Student: The target is a DUF2249 domain-containing protein from Hyphomicrobiales, possibly just one domain of it: MTPIAAETERVIDIKDIDPRHRHMIIQQLVAHLAPGASLQLVVDHDPKPLRFQLEAKHGAHCQWTYLEQGPDIWRVRLQL

The starting binder is a nanobody: QVQLVESGGGSVQAGGSLRLSCVASGDTSSIEELGWFRQAPGKEREGVAALDLGDGSTYYADSVKGRFTVSLDNAKNTVYLQMNSLKPEDTALYYCAAEQLVWGGGGEAEKQRYWGQGTQVTVSA

Predicted starting complex, target first:
Amino acid sequence: MTPIAAETERVIDIKDIDPRHRHMIIQQLVAHLAPGASLQLVVDHDPKPLRFQLEAKHGAHCQWTYLEQGPDIWRVRLQL
Amino acid sequence: QVQLVESGGGSVQAGGSLRLSCVASGDTSSIEELGWFRQAPGKEREGVAALDLGDGSTYYADSVKGRFTVSLDNAKNTVYLQMNSLKPEDTALYYCAAEQLVWGGGGEAEKQRYWGQGTQVTVSA
């Protein structure tokens, strides 16, 4: 365990976020990522609409890597 | 390997229209999404429009909704971007993009994006 962790990758299970606010909260988290930092999203479907909105807003440099691809659990890594 | 070749760029006056084409070739059997990005000088490359090949869904940036339409001719492996009511701020290098599922060593699958060389669109006031 790191007693003073400066950089850890956050893992966000999107089902823990109120559906009405999911895209807004994720967009805010991404907007505040430091350069080179990343986060993971855990979802129950392929989050293509969210991905496109992030790329339209933040640009194509927003890297998107699928770590799990269903059928029940989808996990993606986002990096700016 | 997937190759993408864009065409249809050019110069038009504001209010004009252009249609961009992108032909996909090579190993196209696992392409899951086709779409368009653009990059203006001094700006980052941004998403413009995309089409999901699995369910036919289309996505658009807010700045182009109602003016641009993405479509596919599946028989020709060609995606189109119809651009109407063009504005000077639409001036950019337009890139075709394809997203494909790739199975790597180590047992994981990734979706990988391929890019074309771009086609220039210039809209004068």

What is the site like?

Tutor: It spans a helical stretch of the target from Lys48 to Ala56, a loop around Ala60 and a strand from Trp64 to Gln69. Numbering is sequential along each chain, not by an antibody scheme. All structures and binding changes here are computed predictions, not observations.

Student: What does the first step, D52G in CDR2, do?

Tutor: The starting design has no reliable placement on the target, so Asp52 has no assignable partner. The mutation ranks lower. The placement stays uncertain, so contacts cannot say why.

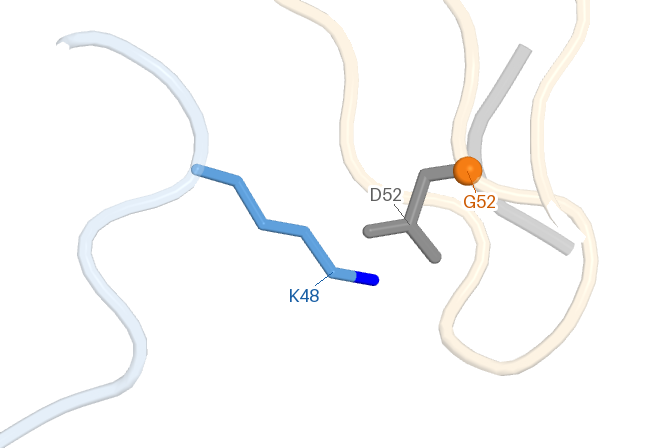
D52G near target Lys48, with the old side chain gray, the new one orange and target residues blue. Only one of the repeated predictions is pictured each time, with dashes for its possible hydrogen bonds; some don't hold up in repeat predictions, and the text doesn't count them.

Student: And Y59W, also in CDR2?

Tutor: Tyr59 has no known partner yet either. Tryptophan is predicted to be damaging. No trustworthy pose emerges to explain it, and the start remains the working design.

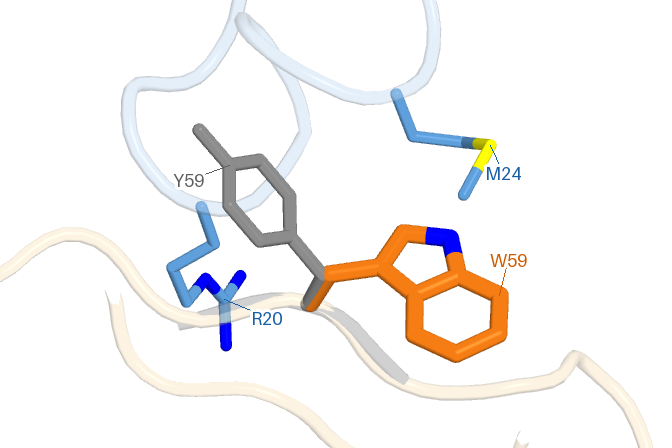
Y59W with target Arg20 and Met24, the old binder laid onto the new pose.

Student: What about E32D in CDR1?

Tutor: Glu32 likewise has no defined contacts. This mutation ranks far higher and gives the new working design. A credible pose appears, with Asp32 making a salt bridge and a backbone hydrogen bond to target Lys48, despite the like charge of target Asp46 nearby. The shorter side chain may hold its charge where the lysine can use it.

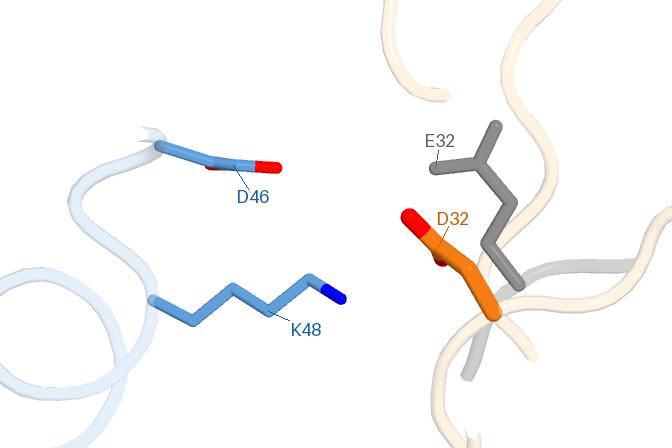
E32D with target Asp46 and Lys48.

Student: Suppose D32L, D52S and L101Y come together.

Tutor: Binder Asp32 and Asp52 both pair with target Lys48, and Leu101 in CDR3 grazes target Gln69. The combination is predicted to weaken binding greatly, and the pose becomes unreliable. Removing both acids from around the lysine is a plausible cause, but no mutation can be singled out.

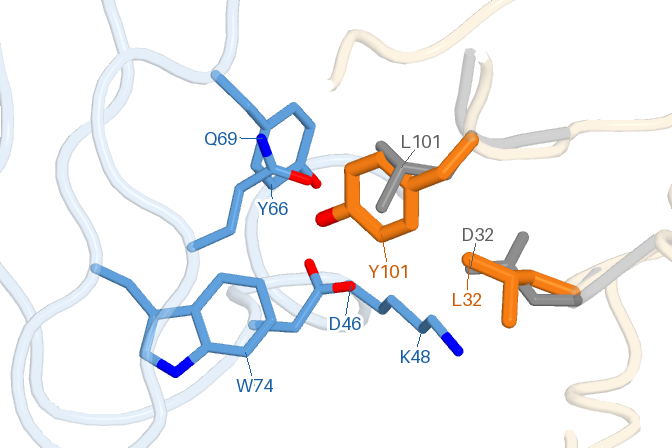
D32L and L101Y with target Asp46, Lys48, Tyr66, Gln69 and Trp74, the variant laid onto the earlier design's pose.

Student: How does E99D in CDR3 fare?

Tutor: Glu99 forms a salt bridge with target Arg51. The variant ranks far lower and loses its defined placement. In this design, a shorter acid may struggle to reach the arginine.

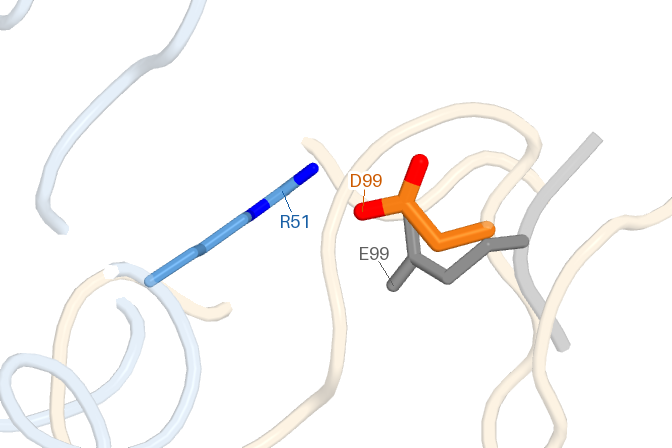
E99D with target Arg51, the variant laid onto the earlier design's pose.

Student: What about G54K, G104L and K111Y together?

Tutor: Neither glycine touches the target consistently. Lys111 in CDR3 pairs with target Asp46 and leans on Tyr66, but sits near the positive Lys48. The set is predicted to be advantageous, and is carried forward.

Binder Tyr111 now lies against target Arg51, Trp64 and Tyr66, while Leu104 brushes target Thr65 and Lys54 finds no stable partner. Binder Glu33 gains a salt bridge to target Arg51, and binder Arg45 meets target Ala60. Meanwhile, Asp32 loses its salt bridge, and Glu99 comes close to the target's like-charged Glu55. An aromatic ring should suit that patch of rings and arginine, though this step cannot divide the credit.

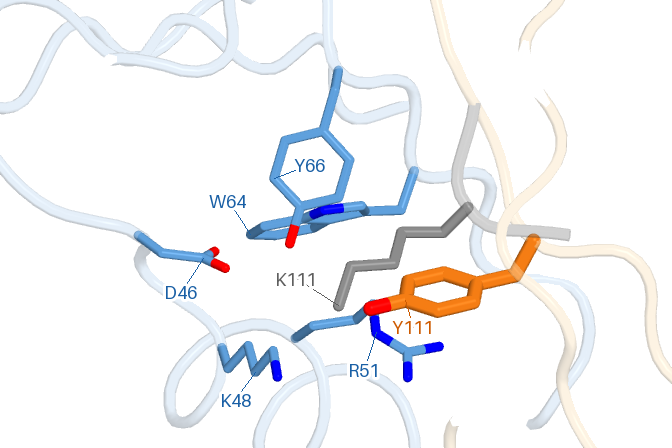
K111Y with target Asp46, Lys48, Arg51, Trp64 and Tyr66.

Student: What happens with A109F?

Tutor: Ala109 in CDR3 makes a backbone-to-backbone hydrogen bond with target Tyr66. Phenylalanine ranks far lower. It keeps that bond and reaches target Gln69, while binder Glu33 gains a bridge to target Lys48 and binder Arg45 leaves target Ala60. The bulk may shift how the nanobody sits.

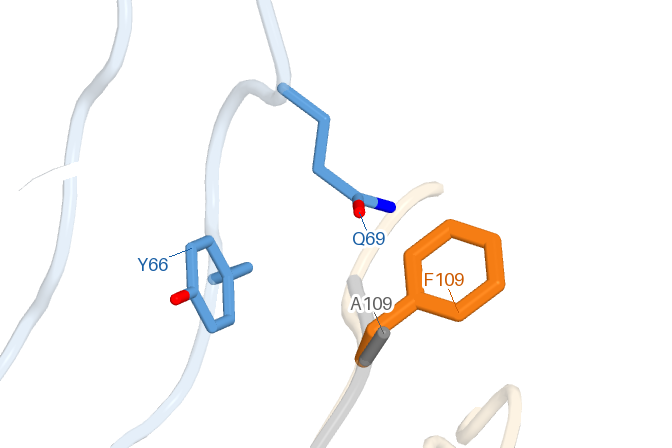
A109F with target Tyr66 and Gln69.

Student: And A109L?

Tutor: It replaces the same backbone-bonded alanine, and is predicted to be severely damaging too. The contacts change much as with phenylalanine, plus a backbone hydrogen bond from binder Gly107 to target Gln69. Both results suggest that a small side chain fits best, even when a larger one touches more.

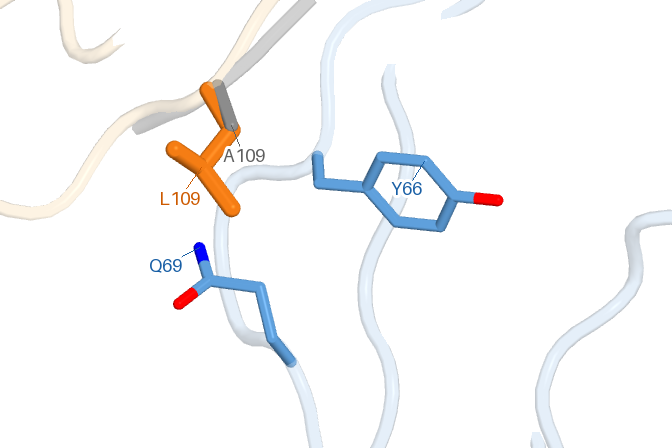
A109L with target Tyr66 and Gln69.

Student: What does Y111D do?

Tutor: Tyr111 rests against target Arg51, Trp64 and Tyr66. Aspartate is predicted to weaken binding. It still touches both rings, bonds to the backbone of Trp64 and forms a salt bridge with Arg51. However, binder Glu33 trades Arg51 for target Lys48, and binder Arg45 and Arg113 lose their contacts with target Ala60. A broad ring probably serves this patch better than a small acid, even with new polar contacts.

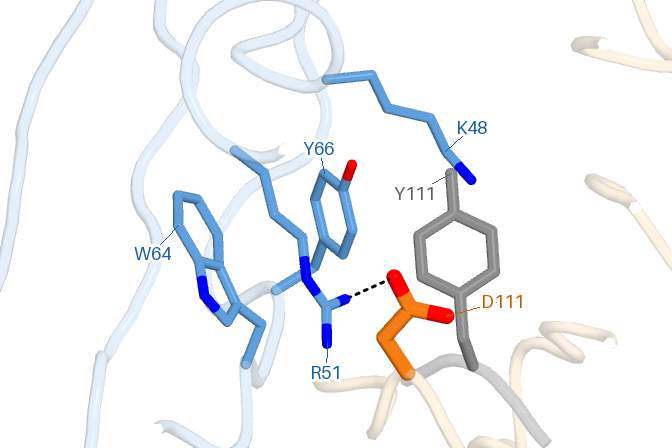
Y111D with target Lys48, Arg51, Trp64 and Tyr66.

Student: And A50L, L101H and Y111M as a set?

Tutor: Ala50 in CDR2 touches target Phe52, Leu101 now touches target Tyr66, and Tyr111 covers the patch just described. The variant ranks far lower, with no dependable pose. Crowding at Phe52, added polarity and the lost ring could each contribute.

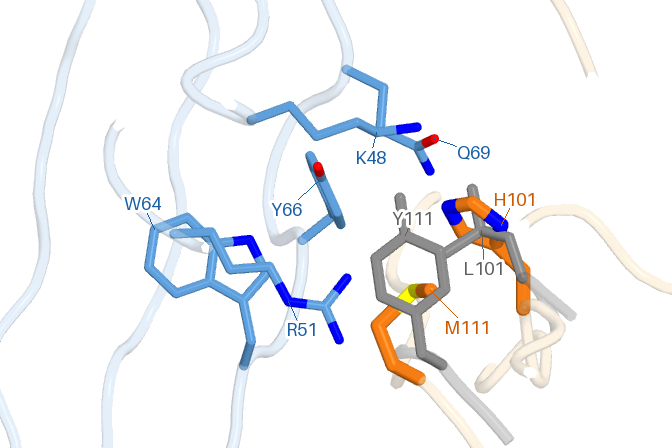
Y111M and L101H with target Lys48, Arg51, Trp64, Tyr66 and Gln69.

Student: What about R113W in CDR3?

Tutor: Arg113 forms a salt bridge with target Glu55 and a hydrogen bond to the backbone of target Ala60, though it lies near the target's positive Arg51. Tryptophan is predicted to weaken binding sharply. The placement becomes uncertain, perhaps because nothing replaces the charge pair.

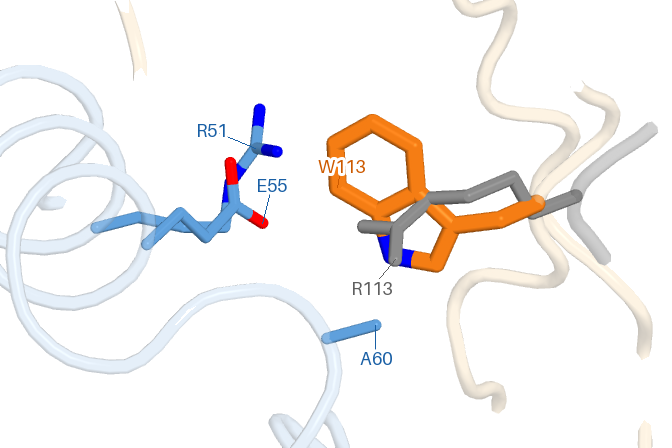
R113W with target Arg51, Glu55 and Ala60.

Student: How does E110P turn out?

Tutor: Glu110 only skims target Trp64 and Thr65. Proline nevertheless ranks far lower. It makes no lasting contact, binder Tyr111 loses target Tyr66, and binder Arg113 loses its bond to target Ala60. Proline restricts the backbone and lacks an amide hydrogen, so it may distort this stretch beside the target's strand.

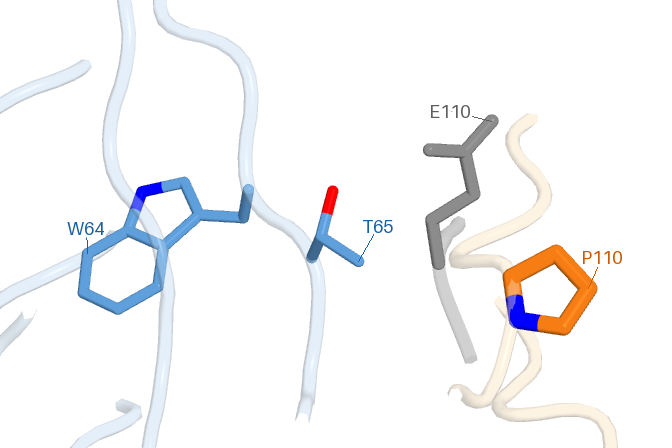
E110P with target Trp64 and Thr65.

Student: And R113N?

Tutor: Again the mutation removes the arginine that reaches target Glu55 and Ala60. The prediction is heavily damaging, with no convincing pose. Asparagine can make hydrogen bonds, but probably lacks the length and charge needed.

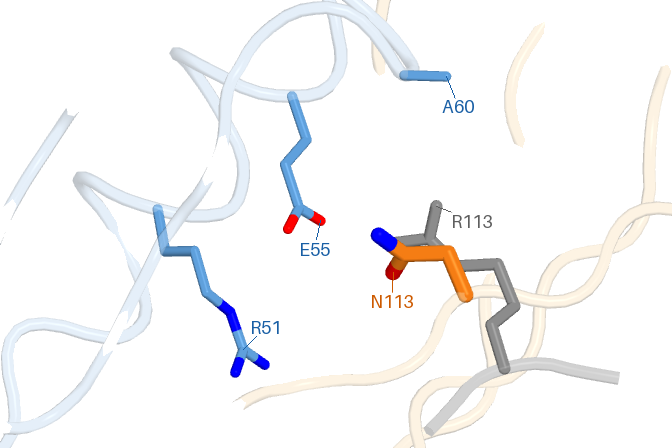
R113N with target Arg51, Glu55 and Ala60.

Student: What does E108I change?

Tutor: Glu108 in CDR3 lies against target Leu67. Isoleucine is predicted to be tolerated, ranking about level, and the working design keeps glutamate. Ile108 retains the Leu67 contact, binder Glu110 settles against target Thr65, and binder Arg45 leaves target Ala60. The charge here seems dispensable, and losing that Arg45 contact need not be costly.

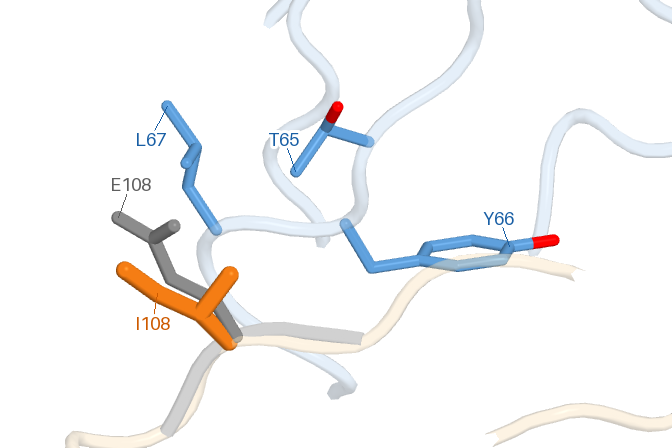
E108I with target Thr65, Tyr66 and Leu67.

Student: What about R113G?

Tutor: This strips away the side chain that engages target Glu55 and Ala60. It ranks far lower, again without a reliable placement. Large, polar and minimal replacements all fare alike, which points to the positive charge they all lack.

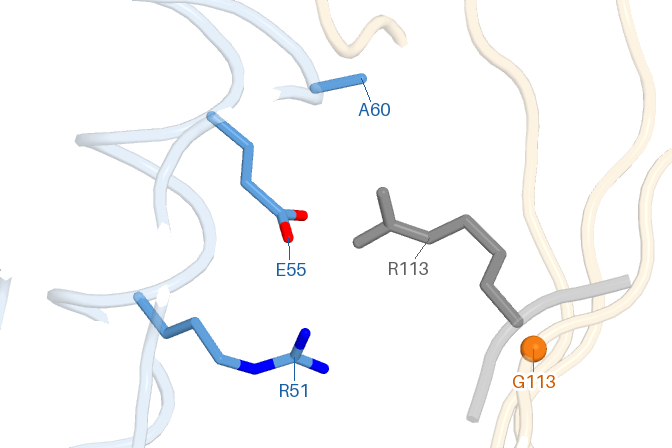
R113G with target Arg51, Glu55 and Ala60, the variant laid onto the earlier design's pose.

Student: How does Y59N fare?

Tutor: In the working design, Tyr59 sits against target Pro49 and Phe52. Asparagine is predicted to weaken binding substantially. It keeps Phe52 but loses Pro49, while binder Glu33 picks up target Lys48 and binder Arg45 leaves target Ala60. A small amide is probably poor cover for these nonpolar rings.

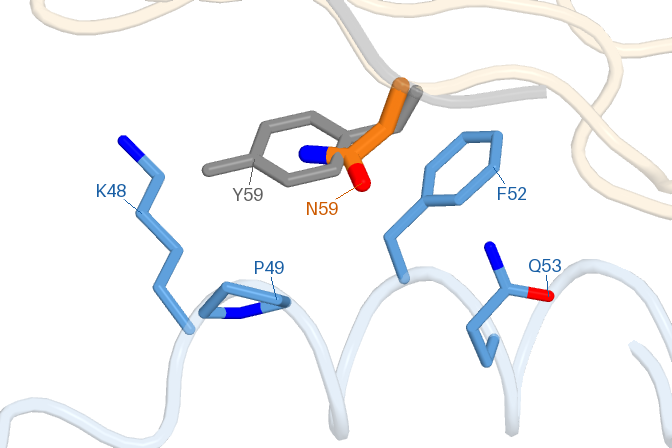
Y59N with target Lys48, Pro49, Phe52 and Gln53.

Student: And Y59I?

Tutor: The same tyrosine on target Pro49 and Phe52 gives way, and the design ranks far lower. Isoleucine touches both, but binder Arg45 and Arg113 lose their contacts with target Ala60. Being nonpolar seems insufficient. Since tryptophan also ranks lower in the starting design, tyrosine's particular size and shape may matter.

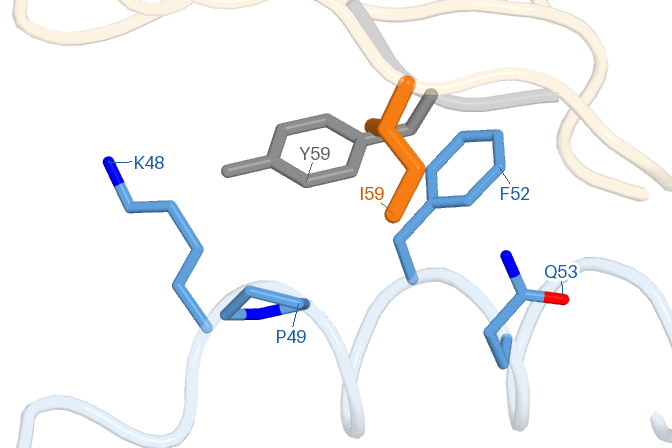
Y59I with target Lys48, Pro49, Phe52 and Gln53.

Student: What happens with E108D?

Tutor: Glu108 rests on target Leu67, and shortening it is predicted to be strongly damaging. Aspartate still touches Leu67, and the other changes match those with isoleucine, so the contacts do not explain the gap. Perhaps it offers the leucine too little nonpolar surface.

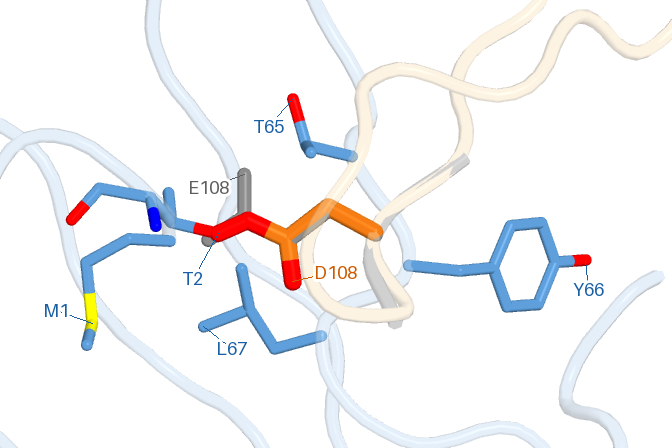
E108D with target Met1, Thr2, Thr65, Tyr66 and Leu67.

Student: What about E99D on the present working design?

Tutor: Glu99 still pairs with target Arg51, but now also lies near target Glu55. This time the mutation is predicted to strengthen binding, and it is kept. Asp99 holds the salt bridge and is no longer close to Glu55, although binder Arg113 loses its bond to target Ala60. Shortening probably relieves a repulsion that was absent before G54K, G104L and K111Y, which could explain the opposite outcome earlier.

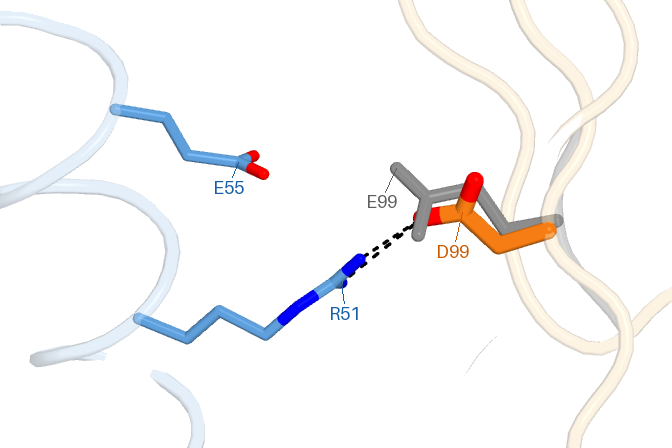
E99D with target Arg51 and Glu55.

Student: Which design is best overall?

Tutor: This last one, carrying E32D, G54K, E99D, G104L and K111Y. It ranks far above the start, and its predicted interface is confident: QVQLVESGGGSVQAGGSLRLSCVASGDTSSIDELGWFRQAPGKEREGVAALDLKDGSTYYADSVKGRFTVSLDNAKNTVYLQMNSLKPEDTALYYCAADQLVWLGGGEAEYQRYWGQGTQVTVSA

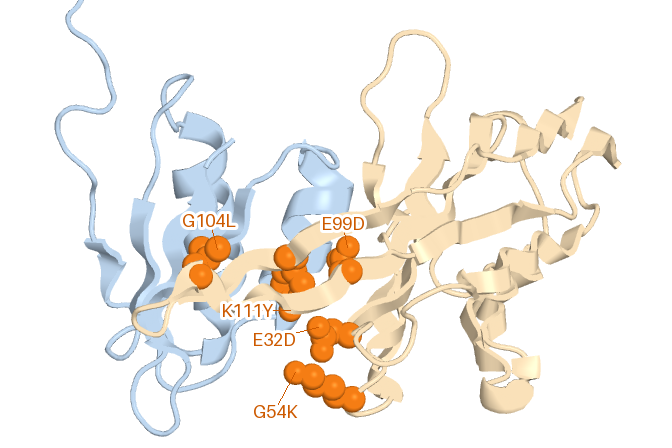
The final complex, with the target pale blue, the binder pale orange and side chains that differ from the start as orange spheres.

Student: So what does this target want from a binder?

Tutor: The predictions favor matching the charges along its helix. Binder Asp52 pairs with target Lys48, binder Glu33 and Asp99 with target Arg51, and binder Arg113 with target Glu55. The best acid length depends on the surrounding design. Aspartate is also favored at binder position 32, although its salt bridge does not persist.

They favor tyrosines on the nonpolar patches: binder Tyr59 on target Pro49 and Phe52, and binder Tyr111 on target Arg51, Trp64 and Tyr66. Along the target's strand, they favor a small residue at binder position 109, whose backbone bonds to Tyr66, and glutamate or isoleucine at 108 against Leu67. Binder Ala50 and Leu101 add packing, and the framework's Phe37, Arg45, Gly47 and Trp115 meet target Glu55 or Ala60, though none of these is tested alone.

In the binder, the predictions argue against bulk at 109, proline at 110, aspartate at 108 or 111, and replacing Tyr59 or Arg113.